Substitutions in a nanobody against a Thermofilaceae nucleotidyl transferase domain

The starting design is a nanobody that sits against a polymerase nucleotidyl transferase domain-containing protein from Thermofilaceae. Every structure and binding effect described here is predicted by computation, not measured.

Target: MHSSEKLKDSAEVLRRLSRVVEDPELLEGLCAIIADLVEAFRPLSVVVAGSLARGRFVKGVSDVDLLVVVERVRDEDRFHLRAVGSTDVEITVVGLDELVEAVGRGNQFYRECLDGVEVYGELLPELRRRAGLHS

Starting nanobody: EVQLVESGGGLVQTGDSLRLSCAASGSTGSILMRAWFRQAPGKQRELVARVLDDGITNYADFAKVRFTISRDTAKQTVYLQMSSLRPEDTAVYYCAVKGPLRRYWGQGTQVTVSS

Structure prediction before any mutation:
Amino acid sequence: MHSSEKLKDSAEVLRRLSRVVEDPELLEGLCAIIADLVEAFRPLSVVVAGSLARGRFVKGVSDVDLLVVVERVRDEDRFHLRAVGSTDVEITVVGLDELVEAVGRGNQFYRECLDGVEVYGELLPELRRRAGLHS
Amino acid sequence: EVQLVESGGGLVQTGDSLRLSCAASGSTGSILMRAWFRQAPGKQRELVARVLDDGITNYADFAKVRFTISRDTAKQTVYLQMSSLRPEDTAVYYCAVKGPLRRYWGQGTQVTVSS
Repeated sequence: MHSSEKLKDSAEVLRRLSRVVEDPELLEGLCAIIADLVEAFRPLSVVVAGSLARGRFVKGVSDVDLLVVVERVRDEDRFHLRAVGSTDVEITVVGLDELVEAVGRGNQFYRECLDGVEVYGELLPELRRRAGLHS
Repeated sequence: EVQLVESGGGLVQTGDSLRLSCAASGSTGSILMRAWFRQAPGKQRELVARVLDDGITNYADFAKVRFTISRDTAKQTVYLQMSSLRPEDTAVYYCAVKGPLRRYWGQGTQVTVSS
């Protein structure tokens, strides 16, 4: 990947994240974490979920949830825990078809993630449609 | 609001087993995930294992072979079965649950594994 492509991706992630993240330290840390995830997994999508996406983030209480959607995932890659300062960042890596199937079976954790904000990729509207989610 | 009470910790020898329990009470109807974390002295808290609302489990690498998370939804209780314990497993073990808007923590239970 050319360095100009990486700069373009990073700028877009920053722009999208800045719409839900007010704290500069958290914003910078999350951008760095997402850049690492893109490099490591080459995902189809990265979605910010939970209280941050809903505008109800409370420092010291809330964690950050990232959903990383890939074509296929290895079992050892499915969960990662990072941090920005005192804020835990929980990272779930899931295969595309697995995600859609799990939501269809009633998995509430993934369903909540699909109500989040897509900060990398352009797949979330399609994911919601395939999972049968509206409005 | 959710309250969590852990139990089952203690002092054991290398190679022993322990079963940790965590009972949840209060507004438990929207719990999306239950988990065990641990924190050793001078280290950051780390995930041990989690179970999603549909029963899907995930484990940290160090836990995949030796630890098993399970739940009893009727009792609102999550368990961590730990086997083949090693001195490096010495830590305070915390129960956590995730609701739609926040995570709740127990007070922790000490596990000490002597050589």

Residues are numbered sequentially along each chain, not by an antibody scheme. The nanobody's CDR3 loop points Lys98 and Arg103 into an acidic patch formed by the target's Asp63, Asp65, Asp88 and Glu90. CDR1 and CDR2 lie along the target's stretch from Asn107 to Glu112, while framework residues Phe37 and Leu47 cover the target's Leu81 and Phe79. Below, substituted residues always belong to the nanobody, and the partners they touch belong to the target.

In CDR2, Leu52 rests on Phe109 and Tyr110, and Asp54 hydrogen-bonds to Asn107. What happens with Leu52Val and Asp54Met? The variant ranks far worse than the starting design and is dropped. It has no reliable pose, so its contacts are unknown. Valine may fall short of the aromatic rings, and methionine cannot offer aspartate's polar grip.

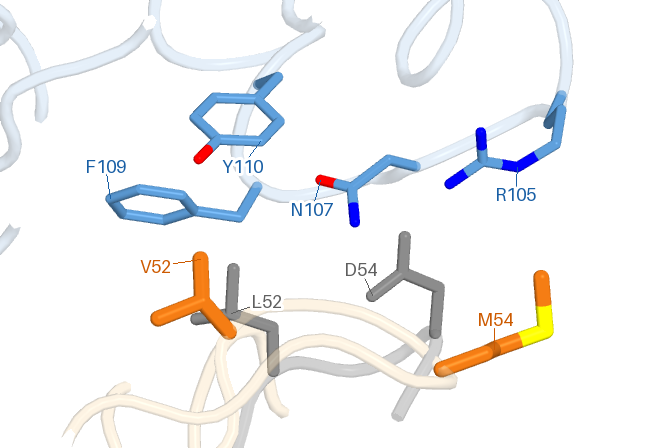
Leu52Val and Asp54Met near Asn107, Phe109 and Tyr110, with old side chains gray, new ones orange and target residues blue. Dashes in these pictures mark polar contacts in a single prediction; a bond that most other predictions lack is treated as absent in the text.

Arg103 in CDR3 forms salt bridges with Asp63, Asp88 and Glu90. How does Arg103Met fare alongside Leu52Arg, at the Phe109 and Tyr110 contact? It too ranks far worse and is discarded. No dependable placement emerges. Removing a positive charge from the acidic patch and adding one at a hydrophobic contact could each be responsible.

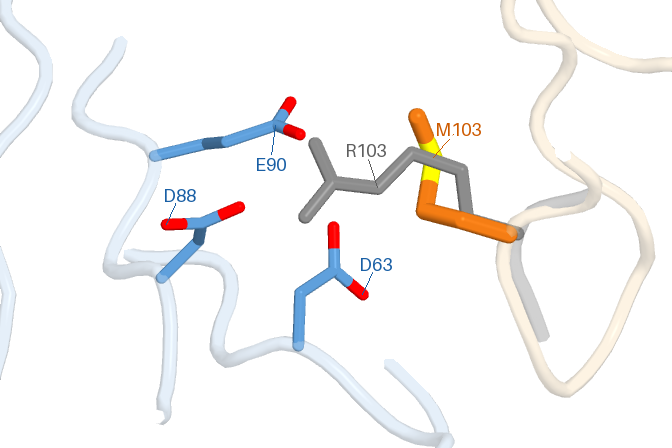
Arg103Met near Asp63, Asp88 and Glu90, with the variant overlaid on the earlier design's pose.

Asp53 in CDR2 hydrogen-bonds to the backbone of Gln108 and Phe109, next to Asp54 on Asn107. What follows from lengthening both, with Asp53Glu and Asp54Glu? The modelled interaction gets weaker, and both aspartates stay. Glu54 gains a salt bridge with Arg105, but Glu53 makes no lasting contact. The backbone bonds probably depend on aspartate's shorter reach.

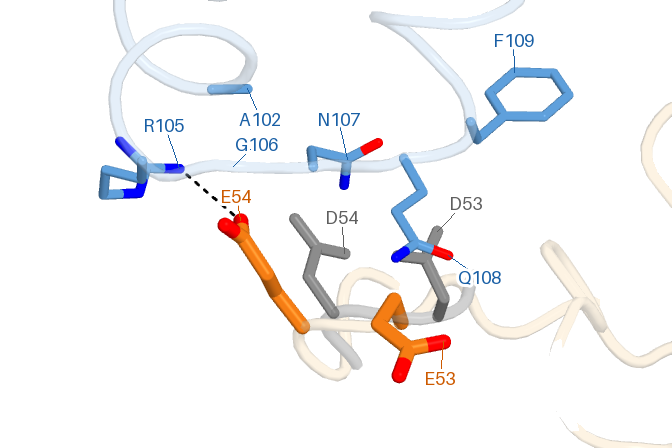
Asp53Glu and Asp54Glu beside the target's Arg105, Asn107, Gln108 and Phe109.

In CDR3, Leu101 leans on Arg56, while Arg103 pairs with the acidic patch. Where do Leu101Asn and Arg103Tyr leave the design? They rank worse and are set aside. The pose is uncertain, though the loss of the arginine's charge is again a plausible cause.

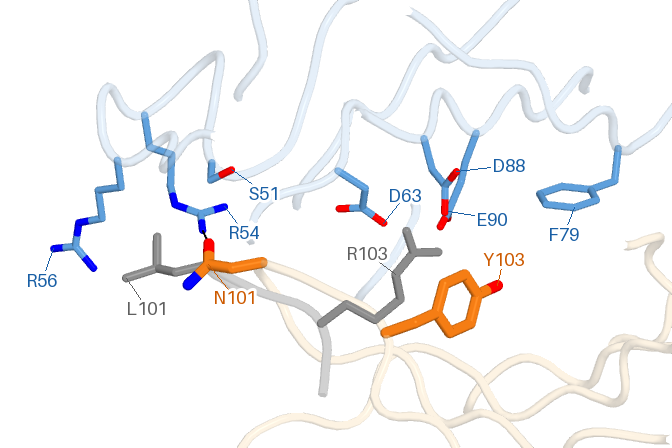
Leu101Asn and Arg103Tyr near the target's Arg56, Asp63, Asp88 and Glu90.

Leu32 in CDR1 lies against Gln108 and Glu112, and Leu101 against Arg56. What do Leu32Tyr and Leu101Asp do? The ranking hardly moves, so the starting design stands. Tyr32 adds contact with Phe109 and Asp101 forms salt bridges with Arg54 and Arg56, but the nanobody's Asp53 loses its bond to the Phe109 backbone. Gains and losses may cancel.

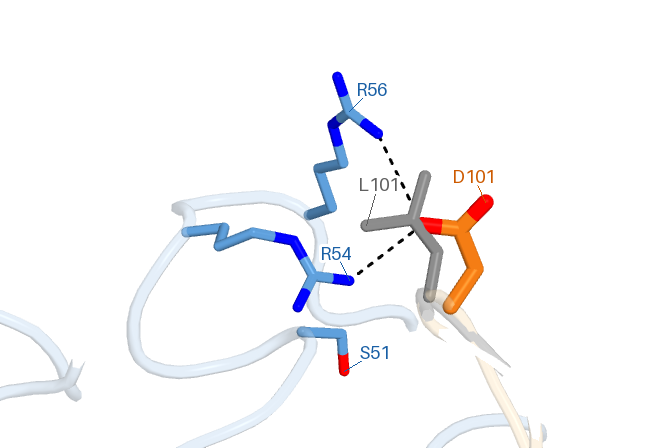
Leu101Asp beside the target's Ser51, Arg54 and Arg56.

Asn58 in CDR2 only grazes Arg78, while Arg103 holds its salt bridges. What comes of Asn58Leu with Arg103Pro? The modelled interaction gets much weaker, and the pair is rejected. The pose cannot be trusted. Proline removes the charge and restricts the backbone, either of which could unsettle CDR3.

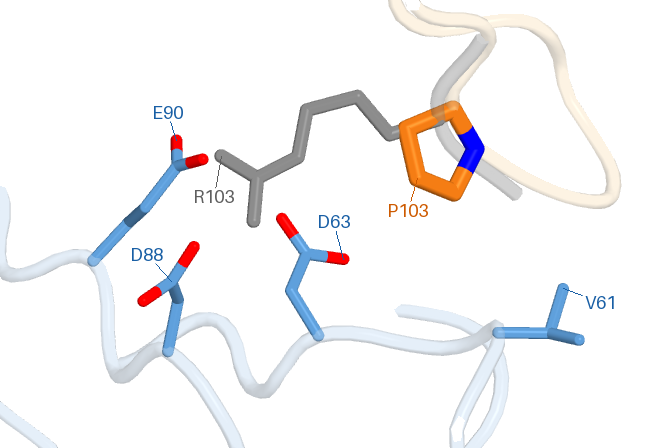
Arg103Pro near Asp63, Asp88 and Glu90, with the variant superimposed on the earlier design's pose.

Arg50 in CDR2 lies on Phe79 and hydrogen-bonds to Thr92. How does Arg50Met work out with Arg103Lys in the acidic patch? This step ranks about the same and is not adopted. Met50 keeps the Phe79 contact without the hydrogen bond, and Lys103 still pairs with Asp63 and Glu90. Set beside the neutral replacements, this suggests that positive charge matters more at position 103 than arginine's exact shape.

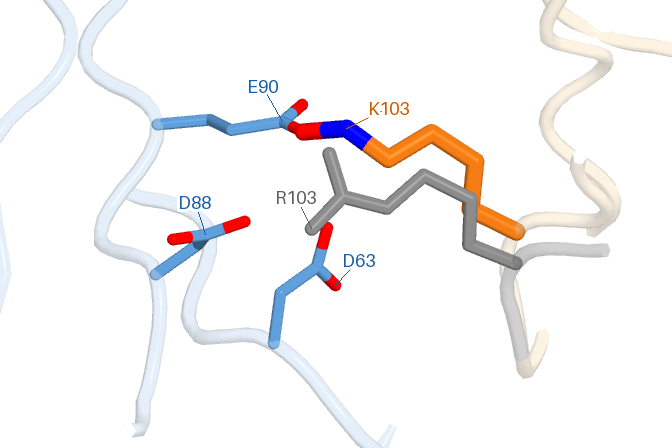
Arg103Lys among the target's Asp63, Asp88 and Glu90.

Arg50 touches Phe79 and Thr92, and Asp53 holds the backbone of Gln108 and Phe109. What about Arg50Val with Asp53Tyr? The result ranks far worse, and neither is kept. No convincing pose is found. Valine may lack the reach that arginine and methionine share, and tyrosine may be too bulky for aspartate's place.

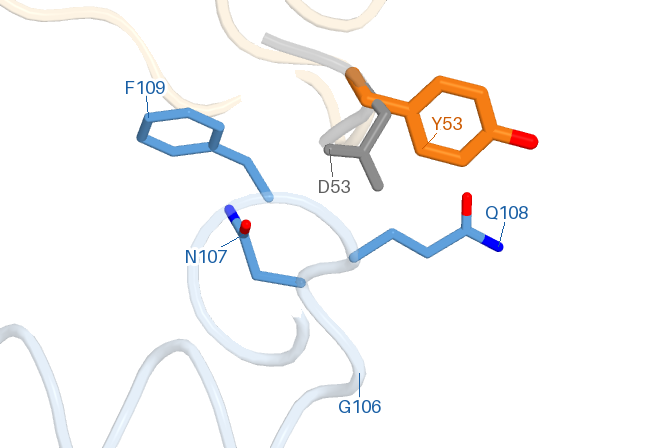
Asp53Tyr beside the target's Asn107, Gln108 and Phe109.

Leu32 contacts Gln108 and Glu112, and Leu52 contacts Phe109 and Tyr110. What is the effect of Leu32Tyr with Leu52Phe? The modelled interaction gets stronger, making this the best design so far. Tyr32 adds Phe109 to its contacts, and Phe52 settles on Asn107 and Phe109, although the nanobody's Asp53 again loses its Phe109 backbone bond. Aromatic packing around Phe109 is the likely benefit, but neither substitution is tested alone.

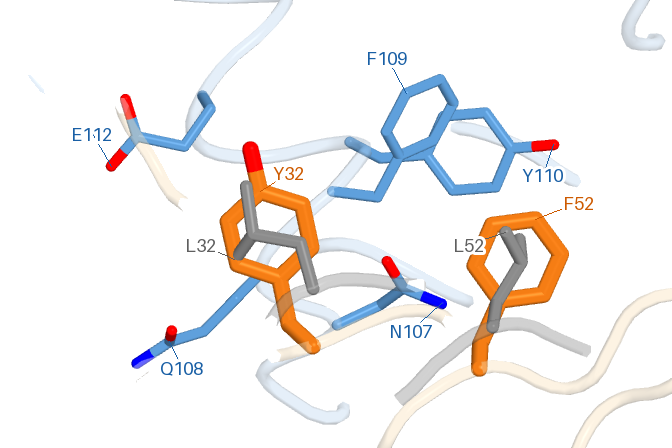
Leu32Tyr and Leu52Phe around the target's Asn107, Gln108, Phe109, Tyr110 and Glu112.

In this new design, Ser30 in CDR1 has no regular partner, and Arg103 pairs with Asp63 and Glu90. How do Ser30Asp and Arg103Asn compare? They rank far worse and are dropped. Asp30 just brushes Gln108, and Asn103 hydrogen-bonds to Asp63 and Glu90. The nanobody's Lys98 gains a salt bridge with Glu90, while its Phe37 leaves Leu81. Neutral hydrogen bonds seem a poor replacement for charge here, though Asp30 may share the blame.

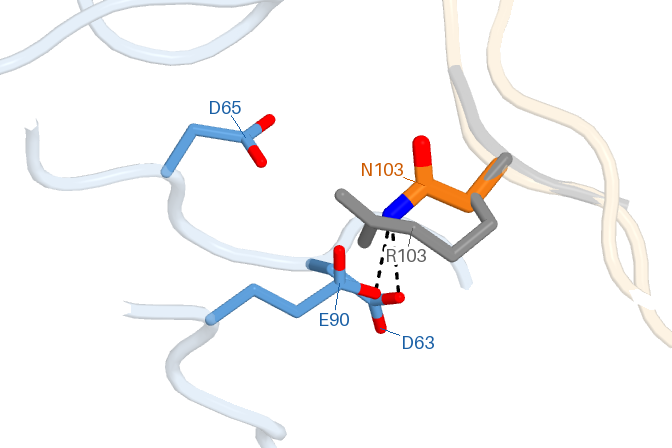
Arg103Asn near the target's Asp63, Asp65 and Glu90.

Ser30 remains free of steady contacts, while Asp54 now pairs with Arg105 as well as bonding to Asn107. What results from Ser30Gly and Asp54Ile? The modelled interaction weakens sharply, so the best design so far stands. The variant has no well-defined pose. Like methionine earlier, isoleucine puts a hydrophobic group in a polar site, which may explain the decline.

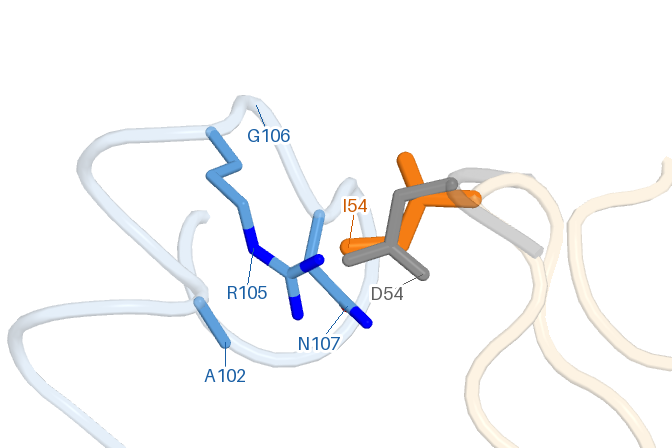
Asp54Ile near the target's Arg105 and Asn107.

Ile56 in CDR2 rests on Arg105, and Leu101 rests on Arg56 while its backbone bonds to Ser51. How does the design respond to Ile56Ser and Leu101Asp? It ranks better, and both are carried forward. Ser56 only skims Arg105 and Asn107, while Asp101 keeps the backbone bond and forms salt bridges with Arg54 and Arg56. Here too, the nanobody's Lys98 gains Glu90 and its Phe37 loses Leu81. An acid suits these arginines, but Asp101 brought no net gain in its earlier pairing, so Ser56 or the surrounding design may also matter.

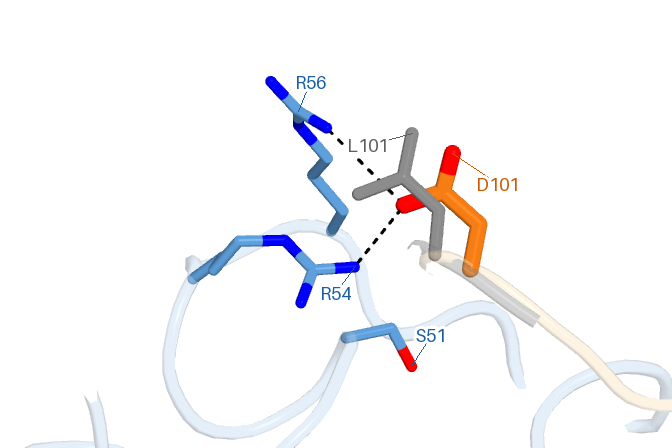
Leu101Asp with the target's Ser51, Arg54 and Arg56.

The backbone of Pro100 in CDR3 bonds to Arg54, and Asp101 engages Ser51, Arg54 and Arg56. What do Pro100Val and Asp101Leu bring? The variant ranks worse and is not kept. Val100 scarcely reaches Ser51, and Leu101 merely leans on Arg56. The lost salt bridges and backbone bonds probably account for this, perhaps together with a looser loop.

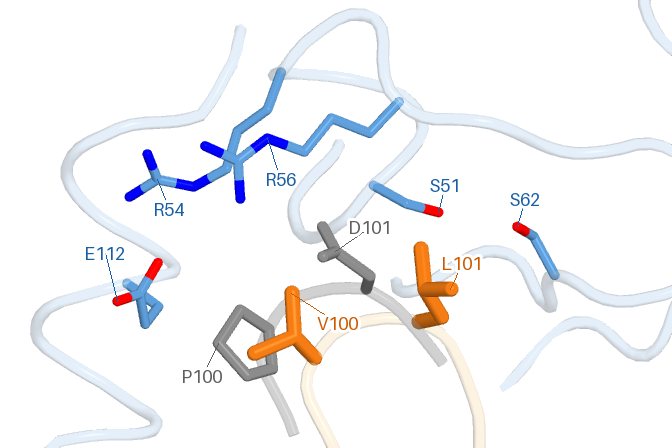
Pro100Val and Asp101Leu near the target's Ser51, Arg54 and Arg56.

Asn58 now sits against Arg78, and Arg102 in CDR3 against Val61. What happens with Asn58Asp and Arg102Thr? The modelled interaction is essentially unchanged, so the best design so far stays. Thr102 hydrogen-bonds to the Val61 backbone. Asp58 forms a salt bridge with Arg78 but also approaches Glu98, whose like charge may offset the gain.

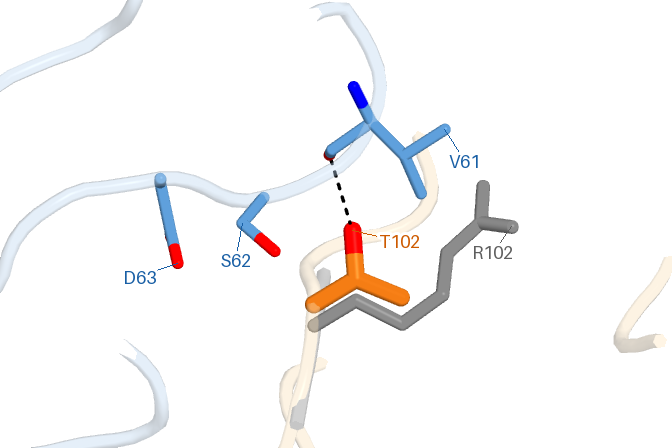
Arg102Thr beside the target's Val61, Ser62 and Asp63.

Met33 in CDR1 makes only slight contact with Glu90. What does Met33Tyr do? It ranks better and is kept. Tyr33 lies against Glu90 and hydrogen-bonds to it. The nanobody's Arg50 also gains a salt bridge with Glu90, and its Ser30 and Asp53 gain hydrogen bonds to Gln108. This substitution stands alone, so the credit is its own: the ring and hydroxyl probably fill a gap and help seat the neighboring loops.

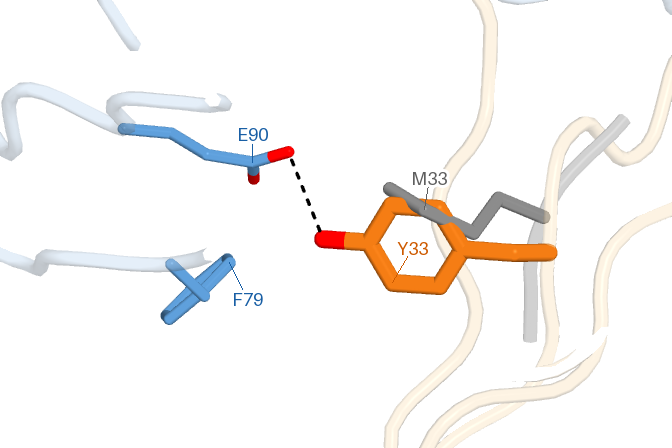
Met33Tyr near the target's Phe79 and Glu90.

That design is the best overall, carrying Leu32Tyr, Met33Tyr, Leu52Phe, Ile56Ser and Leu101Asp. It ranks far better than the start, and its interface is predicted with confidence.

Final nanobody: EVQLVESGGGLVQTGDSLRLSCAASGSTGSIYYRAWFRQAPGKQRELVARVFDDGSTNYADFAKVRFTISRDTAKQTVYLQMSSLRPEDTAVYYCAVKGPDRRYWGQGTQVTVSS

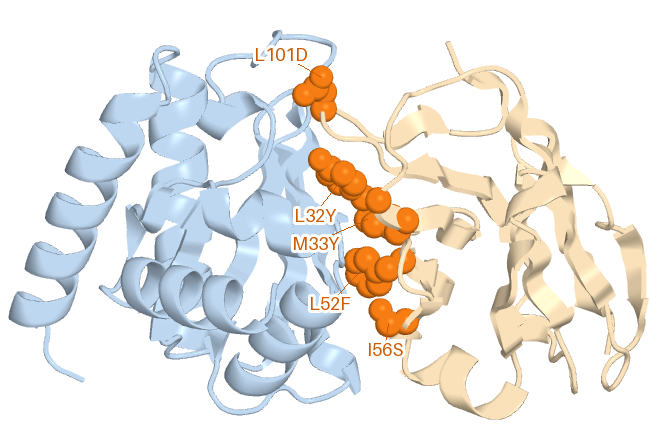
The whole final complex, with the target pale blue, the nanobody pale orange and side chains that differ from the start as orange spheres.

The predictions favor a binder that meets the target's acidic patch with positive charge at positions 98 and 103, and with a tyrosine at 33 to bond to Glu90. They favor aromatic side chains together at 32 and 52 around the target's Phe109, and a long side chain at 50 over its Phe79. Aspartate suits 53 and 54, facing the target's Gln108, Asn107 and Arg105. It also suits 101, facing the target's Arg54, in the company of Ser56 and Pro100 on the binder.

Judging from paired substitutions, the things to avoid are a neutral residue at 103, a hydrophobic one at 54, a larger one at 53, valine at 50, and valine or arginine at 52. A new salt bridge does not by itself ensure a stronger predicted interaction, especially when it costs a backbone bond or brings like charges together.